Nanobody substitutions against a Comamonas DUF4124 protein

A proline on a strand of the target, the DUF4124 domain-containing protein from Comamonas, lies beneath a cluster of mostly aromatic side chains from the starting nanobody, with acidic residues and arginines nearby. All structures and binding effects described here are computed, and none has been measured.

Target sequence: MSMNKALCIAAAVLAICHNASASNWESCDLKVQVRDRQSNRAELQTRVIEAKPQAQAECPQPGSALSFRPETEDYQSELPRRQWPSPGKTVNVRYRYLDGECKERGPCRIQHYSPVPR

Starting nanobody: QVQLQESGGGLVQPGGSLRLSCAASGFTSSNYWMSWVRQAPGEGREWVSVISSFGGKTYYVDSVKGRFTIARDNVKNTLYLLMDSLKSDDTAVYYCAKLVQDGSNWTVDYWGQGTQVTVSS

Backbone model:
């Protein structure tokens, strides 16, 4: 478990204080509509209908295209293709992500998309 | 149509400061991560700084940390780069970039024409 520390920042003569914290997983509750045409067999192609951030998460905006490989609710496995939602269906999706830095590539994101029950 | 127009570059002495601006149009900039990328003469492009859609996350290449500050004004659809303690190694054309996510990575979707920054004694 990452350690959260308050580091003090002093502008002139004061100690410097930061709320230094480990990277945290962020979450969005999405409602998406599966597109009628699926041009990419590796990913489920959808359009975002609704996006509800938990706390300060930055979520895909309604109306935007969103393609992803669906995972089980615990995000440990890919969802078997026979369980992928059908074209035209509206699906609730839990989107989880962790932001970080990837050396010379700059910022990067680990992300998981899990269809959830009605 | 997406357009990104940089301004604020110029000639400055080492240790000096500049503020770059990027006016965005043709898209709602608050929906996208934005970046400054620079290219020195005879070299490839180097990312300099990245800012998230709402400004809550910022990233800097190590060579500019503590000297450069990225900021955005989503009401004005404008991106900024505040550059302090400039060094000759900072001489480059600076480009504003609109990012899109590609898997785990952020990649440039559009960028502007650039603004020249020259740091010379």
């Amino acid at each position: 478990m990452s350690m959260n520390k308050a580091l003090c920042i002093a502008a002139a003569v004061l100690a410097i204080c930061h709320n230094a914290s480990a990277s945290n997983w962020e979450s969005c509750d999405l409602k998406v509509q599966v597109r009628d045409r699926q041009s990419n067999r590796a990913e489920l192609q959808t359009r975002v209908i609704e996006a509800k951030p938990q706390a300060q998460a930055e979520c895909p905006q309604p109306g935007s295209a969103l393609s992803f490989r669906p995972e089980t609710e615990d995000y440990q496995s890919e969802l078997p293709r026979r369980q992928w939602p059908s074209p035209g269906k509206t699906v609730n999706v839990r989107y989880r992500y962790l932001d970080g830095e990837c050396k010379e590539r700059g910022p990067c994101r680990i992300q998981h998309y899990s269809p959830v029950p009605r | 149509q997406v357009q990104l127009q940089e301004s604020g570059g110029g000639l400055v002495q080492p240790g000096g400061s500049l503020r770059l601006s990027c006016a965005a149009s043709g898209f709602t900039s608050s929906n996208y991560w934005m970046s400054w990328v620079r290219q020195a003469p005879g070299e490839g492009r180097e990312w300099v700084s990245v800012i998230s859609s709402f400004g809550g996350k910022t990233y800097y290449v190590d060579s500019v940390k503590g000297r450069f500050t990225i900021a955005r004004d989503n009401v004005k659809n404008t991106l900024y780069l505040l550059m302090d303690s400039l060094k000759s190694d900072d001489t480059a054309v600076y480009y504003c970039a609109k990012l899109v996510q590609d898997g785990s990575n952020w990649t440039v979707d559009y960028w502007g024409q650039g603004t020249q920054v020259t740091v010379s004694s």

Residues are numbered sequentially along each chain, not by an antibody scheme. Every substitution is in the binder, and each mutant is made from and compared with the current lead, initially the starting nanobody.

Q: Binder N31 in CDR1 rests against target Q61, and binder W106 in CDR3 against that proline, target P107. Do N31D and W106M together undermine what the current lead already does well?

A: No, the mutant is predicted to keep pace, and the lead stays. The pose shifts, leaving D31 grazing target A65 and S67 and M106 lying on target C108 and R109. Binder W47 now meets target P107, which may compensate for the missing ring.

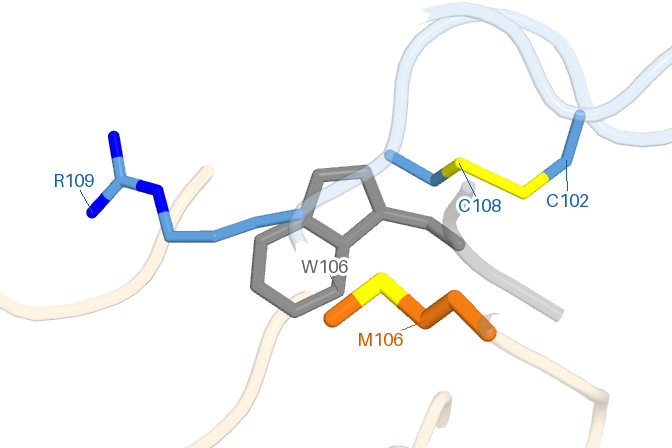
W106M near target C102, C108 and R109, with the old side chain gray, the new one orange and target residues blue. Only one of the repeated predictions is pictured each time, with dashes for its possible hydrogen bonds; a bond that most other predictions lack is treated as absent in the text.

Q: Binder K57 in CDR2 forms salt bridges with target E26 and D99. Does K57N improve binding, or is it a liability?

A: It's a predicted liability. The mutant cannot be placed reliably on the target, but a short, neutral amide presumably cannot replace a long cation between two carboxylates.

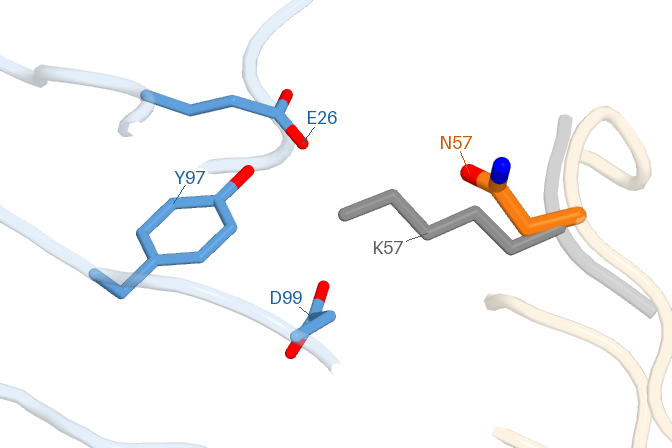
K57N laid onto the earlier pose, with target E26, Y97 and D99.

Q: Binder W33 in CDR1 sits against target P107. What's the binding verdict on W33Y?

A: Unfavorable: weaker predicted binding. No trustworthy structure emerges. Tyrosine is still aromatic, but its single ring may cover too little of the surface that the indole spans.

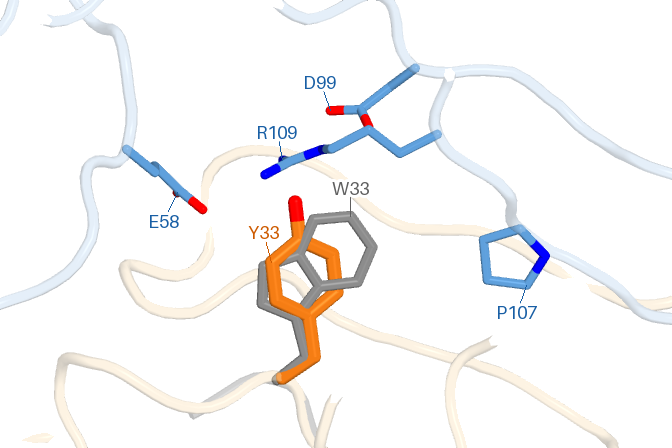
W33Y laid onto the earlier pose, with target E58, D99, P107 and R109.

Q: Binder S52 in CDR2 hydrogen-bonds to E58, in a target loop. What's S52R likely to do to binding?

A: The prediction is that it diminishes it. The new contacts are uncertain. Arginine complements glutamate in charge, but it may be too large for the space serine occupies.

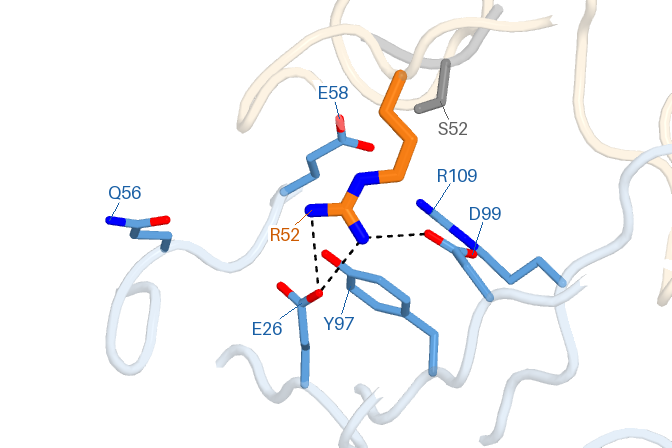
S52R with target E26, E58, D99 and neighboring residues.

Q: Does S52D, which puts an acid in place of the same hydroxyl bonded to target E58, undermine the current lead?

A: Yes, it is predicted to undermine it. The complex has no dependable arrangement. A carboxylate beside target E58 probably brings repulsion, and aspartate is also bulkier than serine.

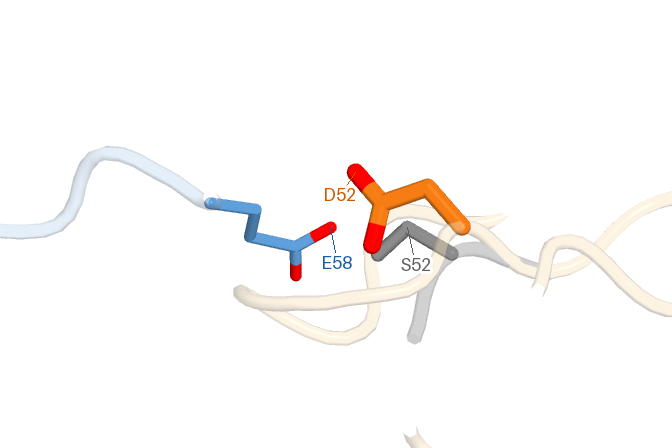
S52D laid onto the earlier pose, beside target E58.

Q: Binder Y59 in CDR2 leans on target P107. Does Y59H improve binding, or is it a liability?

A: It's a liability in the prediction, and the binder's placement is unclear. Aromatic faces pack well against proline, and the smaller, more polar histidine likely offers a poorer surface.

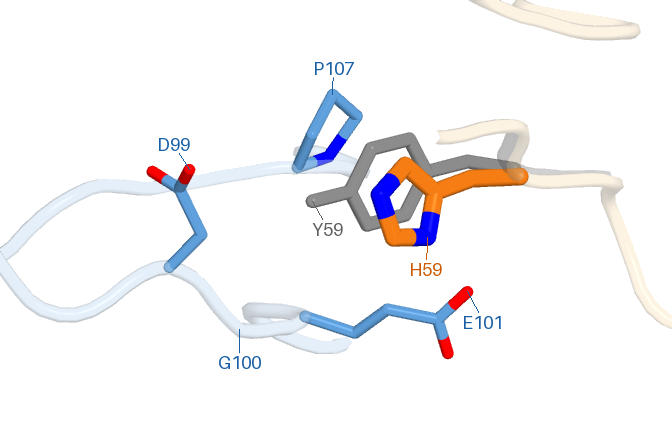
Y59H laid onto the earlier pose, with target D99, G100, E101 and P107.

Q: Binder S53 and F54 in CDR2 both make backbone hydrogen bonds to target E58, and F54 also presses against it. What's the binding verdict on S53T with F54Y?

A: Unfavorable: binding is computed to weaken. There is no reliable pose to inspect. The added methyl or hydroxyl could disturb this loop, but neither substitution can be blamed individually.

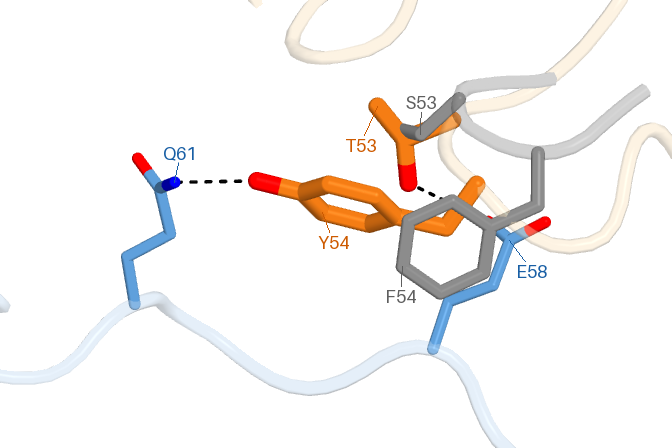
S53T and F54Y with target E58 and Q61.

Q: Binder S53 holds target E58 through its backbone. What's S53V alone likely to do to binding?

A: Likely diminish it, by prediction. The contacts remain unresolved. Valine, like threonine, branches right beside the backbone, which may make the loop's shape around target E58 harder to adopt.

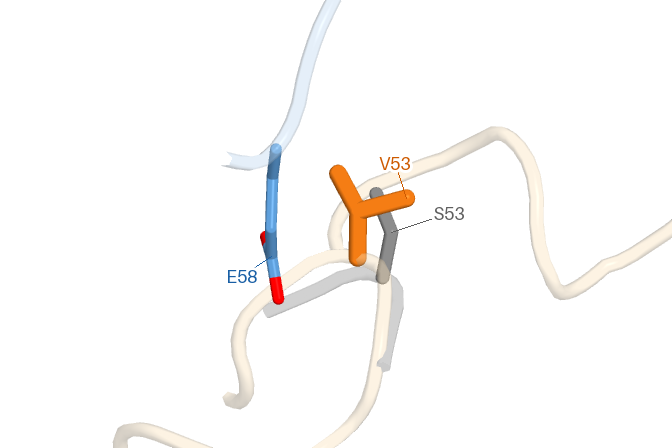
S53V laid onto the earlier pose, beside target E58.

Q: Binder Q101 in CDR3 lies against target R109 and hydrogen-bonds to target Q111. Does Q101L undermine what the current lead does well?

A: No, it builds on it, with a large predicted gain, and this mutant becomes the current lead. L101 packs against both target residues. The pose shifts, bringing binder W47 onto target P107 and binder W106 onto target R109. Arginine and glutamine have nonpolar stems, and covering them seems worth more here than the lost hydrogen bond.

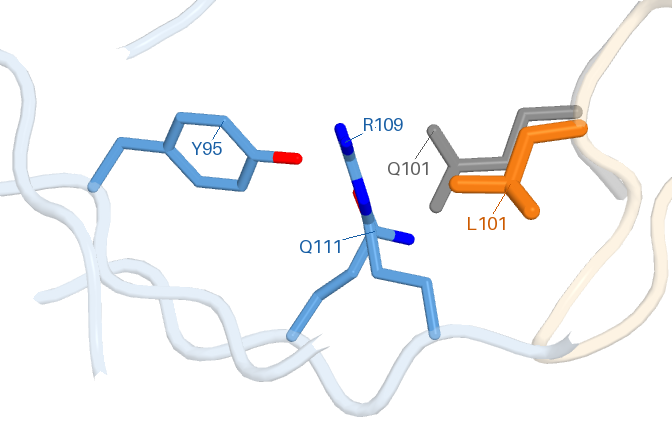
Q101L with target Y95, R109 and Q111.

Q: With Q101L carried forward, binder S52 still hydrogen-bonds to target E58. Does S52R improve binding in this setting, or is it a liability?

A: It's a severe predicted liability, again without a credible pose. Since both charges fare poorly here, limited room is a plausible common cause.

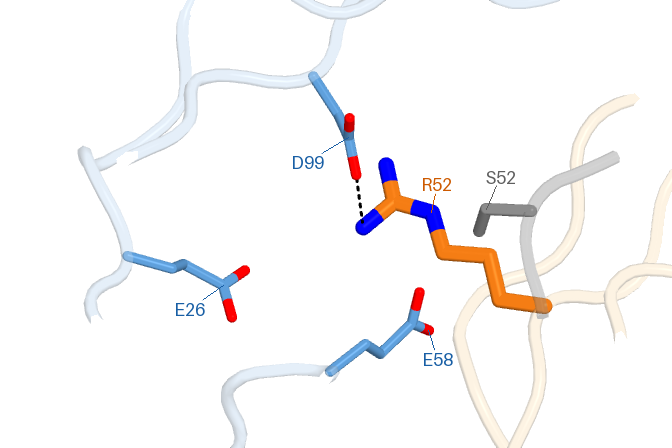
S52R with target E26, E58 and D99.

Q: In the current lead, binder W33 hydrogen-bonds to target E58 and rests on target D99. What's the binding verdict on W33Y now?

A: Unfavorable: far weaker predicted binding. The mutant's position is uncertain. Tryptophan combines a broad face with a ring NH donor, and tyrosine probably cannot supply both in the same geometry.

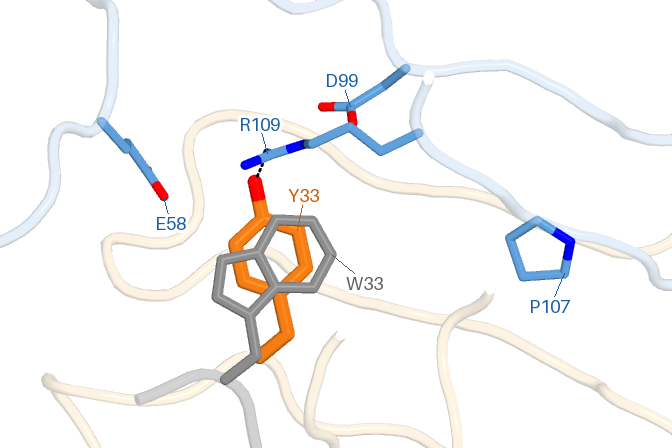
W33Y with target E58, D99, P107 and R109.

Q: Binder N31 sits against target Q61. What's N31S likely to do to binding?

A: Likely nothing, as computed, so the lead is unchanged. S31 only brushes target Q61, while target E58 loses hydrogen bonds from binder S52 and S53 and packing from binder F54. The contacts do not explain why these losses cost so little.

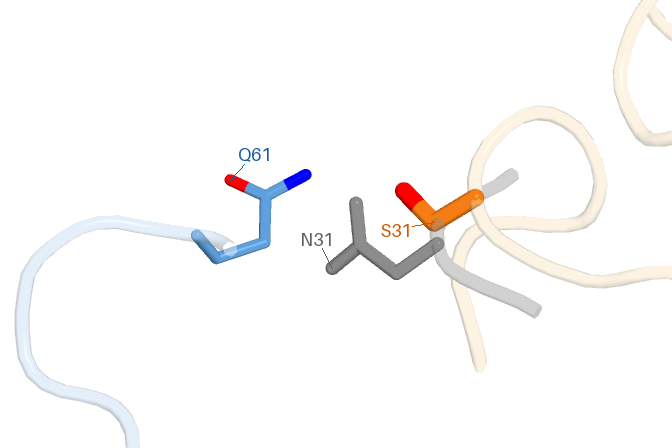
N31S beside target Q61.

Q: Binder F54 lies on target E58, and binder N105 in CDR3 hydrogen-bonds to target R105. Do F54N and N105F together undermine the current lead?

A: No, they build on it, improving predicted binding, and both join Q101L in the lead. N54 hardly reaches target Q56 and E58, whereas F105 settles against target C102, R105 and C108. Binder N31 gains a hydrogen bond to target Q61, and binder S52 loses its bond to target E58. A ring covering the cysteines and the arginine stem is a plausible source of the gain, though neither substitution is tested alone.

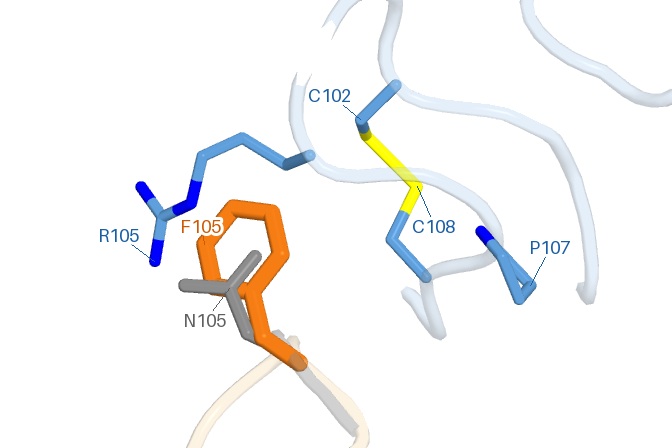
N105F with target C102, R105, P107 and C108.

Q: Binder Y59 now spans target E101 and P107. Does Y59L improve binding, or is it a liability?

A: It's expected to be a liability. L59 contacts target G100 and P107. Despite extra packing by binder W47 and W106, binder D62 comes close to the like-charged target E101, and binder K57 loses its salt bridge to target E26. Together with Y59H, this suggests that tyrosine's full size and shape help seat this region.

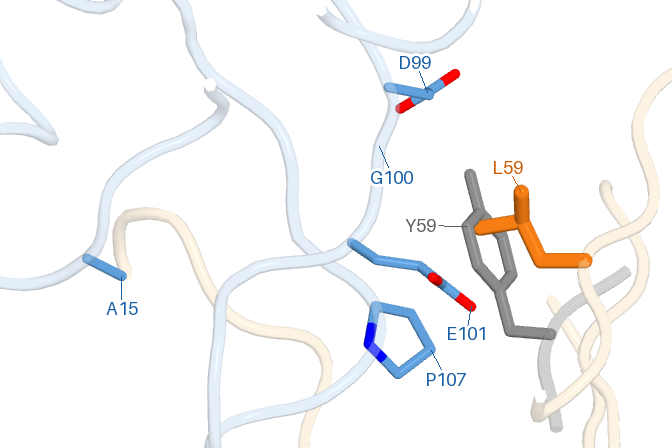
Y59L with target D99, G100, E101 and P107.

Q: Binder W33 now packs against target E58 and D99, keeping its hydrogen bond to the former. What's the binding verdict on W33P?

A: Unfavorable: much weaker modelled binding. No convincing complex results. Proline lacks both the indole's surface and its donor, and may also distort the backbone.

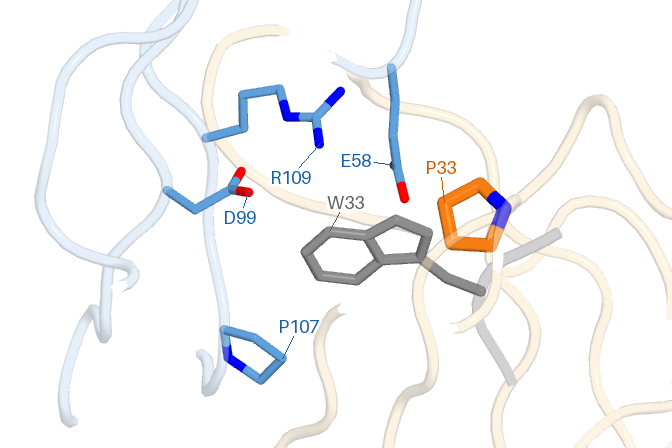
W33P with target E58, D99, P107 and R109.

Q: Binder S53 retains its backbone hydrogen bond to target E58. What's S53A likely to do to binding?

A: Likely nothing: predicted binding is about the same, and the lead keeps serine. A53 makes the same backbone bond, so the hydroxyl appears dispensable.

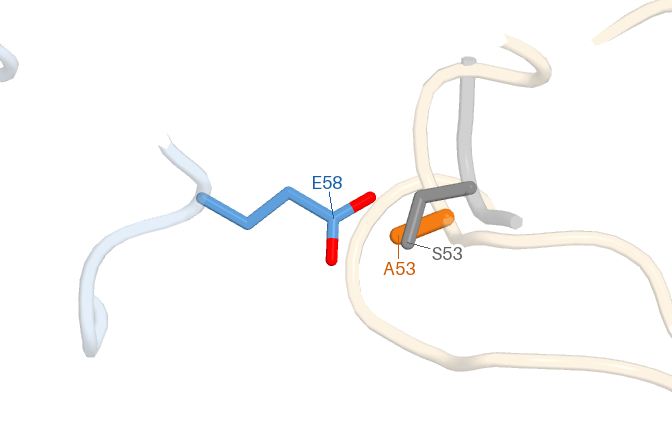
S53A beside target E58.

Q: Does S53R, at that same backbone contact with target E58, undermine what the current lead does well?

A: No, it is predicted to build on it, and S53R enters the lead. R53 keeps the backbone bond, lies along target E58, forms a salt bridge with it and hydrogen-bonds to the backbone of target C59. Unbranched near its base, arginine probably preserves the loop while reaching new partners, with room that binder position 52 seems to lack.

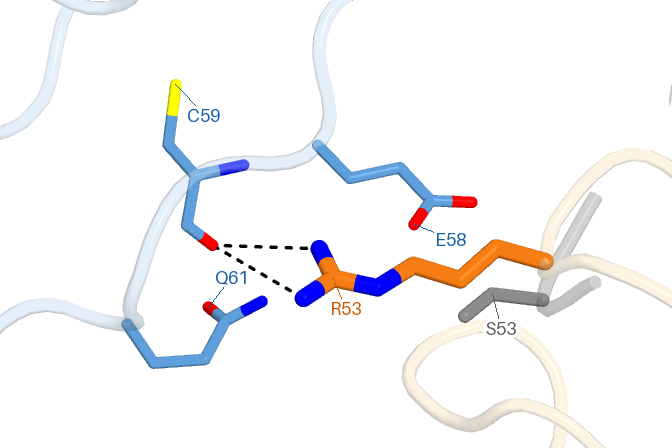
S53R with target E58, C59 and Q61.

Q: Binder R53 engages target E58 and C59, while binder W106 covers target P107 and R109. Does R53A with W106P improve binding, or is it a liability?

A: It's a major predicted liability. A53 keeps backbone bonding and packing with target E58 but loses the salt bridge and the bond to target C59, and P106 touches only target P107. Binder W33 trades its packing on target E58 and D99 for target R109, and binder K57 loses its bridge to target E26. New hydrogen bonds from binder S52 and N54 to target E58 apparently cannot compensate. Since alanine matches serine at position 53, so large a drop hints that both substitutions contribute.

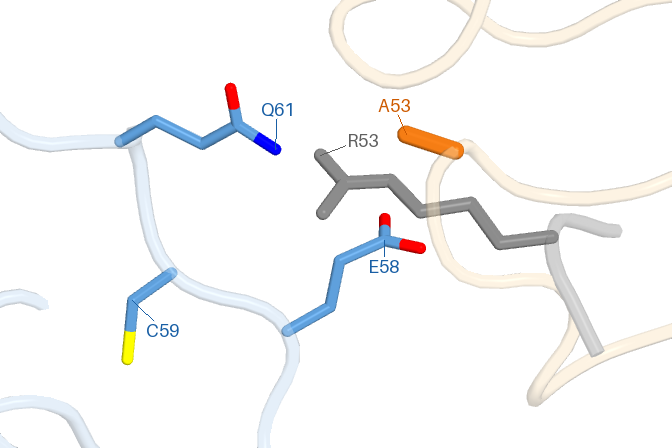
R53A with target E58, C59 and Q61.

The best design of the series carries S53R, F54N, Q101L and N105F. It is predicted to bind far better than the start, and its interface is modelled with confidence.

Final sequence: QVQLQESGGGLVQPGGSLRLSCAASGFTSSNYWMSWVRQAPGEGREWVSVISRNGGKTYYVDSVKGRFTIARDNVKNTLYLLMDSLKSDDTAVYYCAKLVLDGSFWTVDYWGQGTQVTVSS

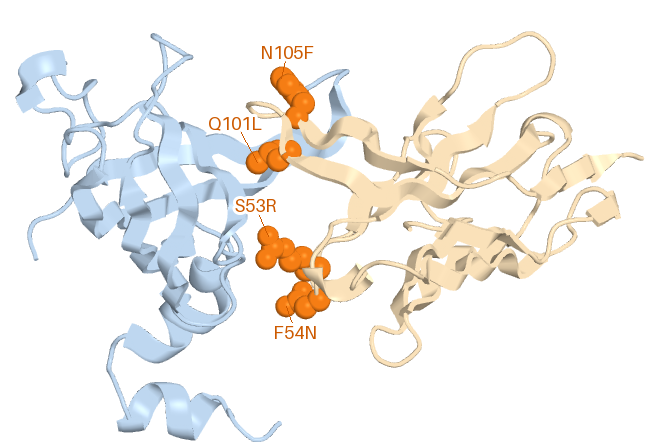
The whole final complex, with the target pale blue, the binder pale orange and side chains that differ from the start as orange spheres.

Against the target's strands, the predictions favor nonpolar side chains from CDR3. Leucine at binder position 101, over target R109 and Q111, has the clearest support. Phenylalanine at 105, over target C102, R105 and C108, is favored in company with F54N. Binder W47, V50, Y59 and W106 surround target P107, while the backbones of binder G103 and S104 bond to target Q111 and R109, respectively.

Against the acidic patch, the predictions favor long, well-placed cations: arginine at binder position 53 for target E58, and lysine at 57 for target E26 and D99. They also favor tryptophan at 33 for both packing and hydrogen bonding, whereas position 31 appears tolerant.

In the binder, they disfavor smaller residues at 33 or 59, larger charged residues at 52, a short neutral residue at 57, branching near the backbone at 53 and, less certainly, proline at 106.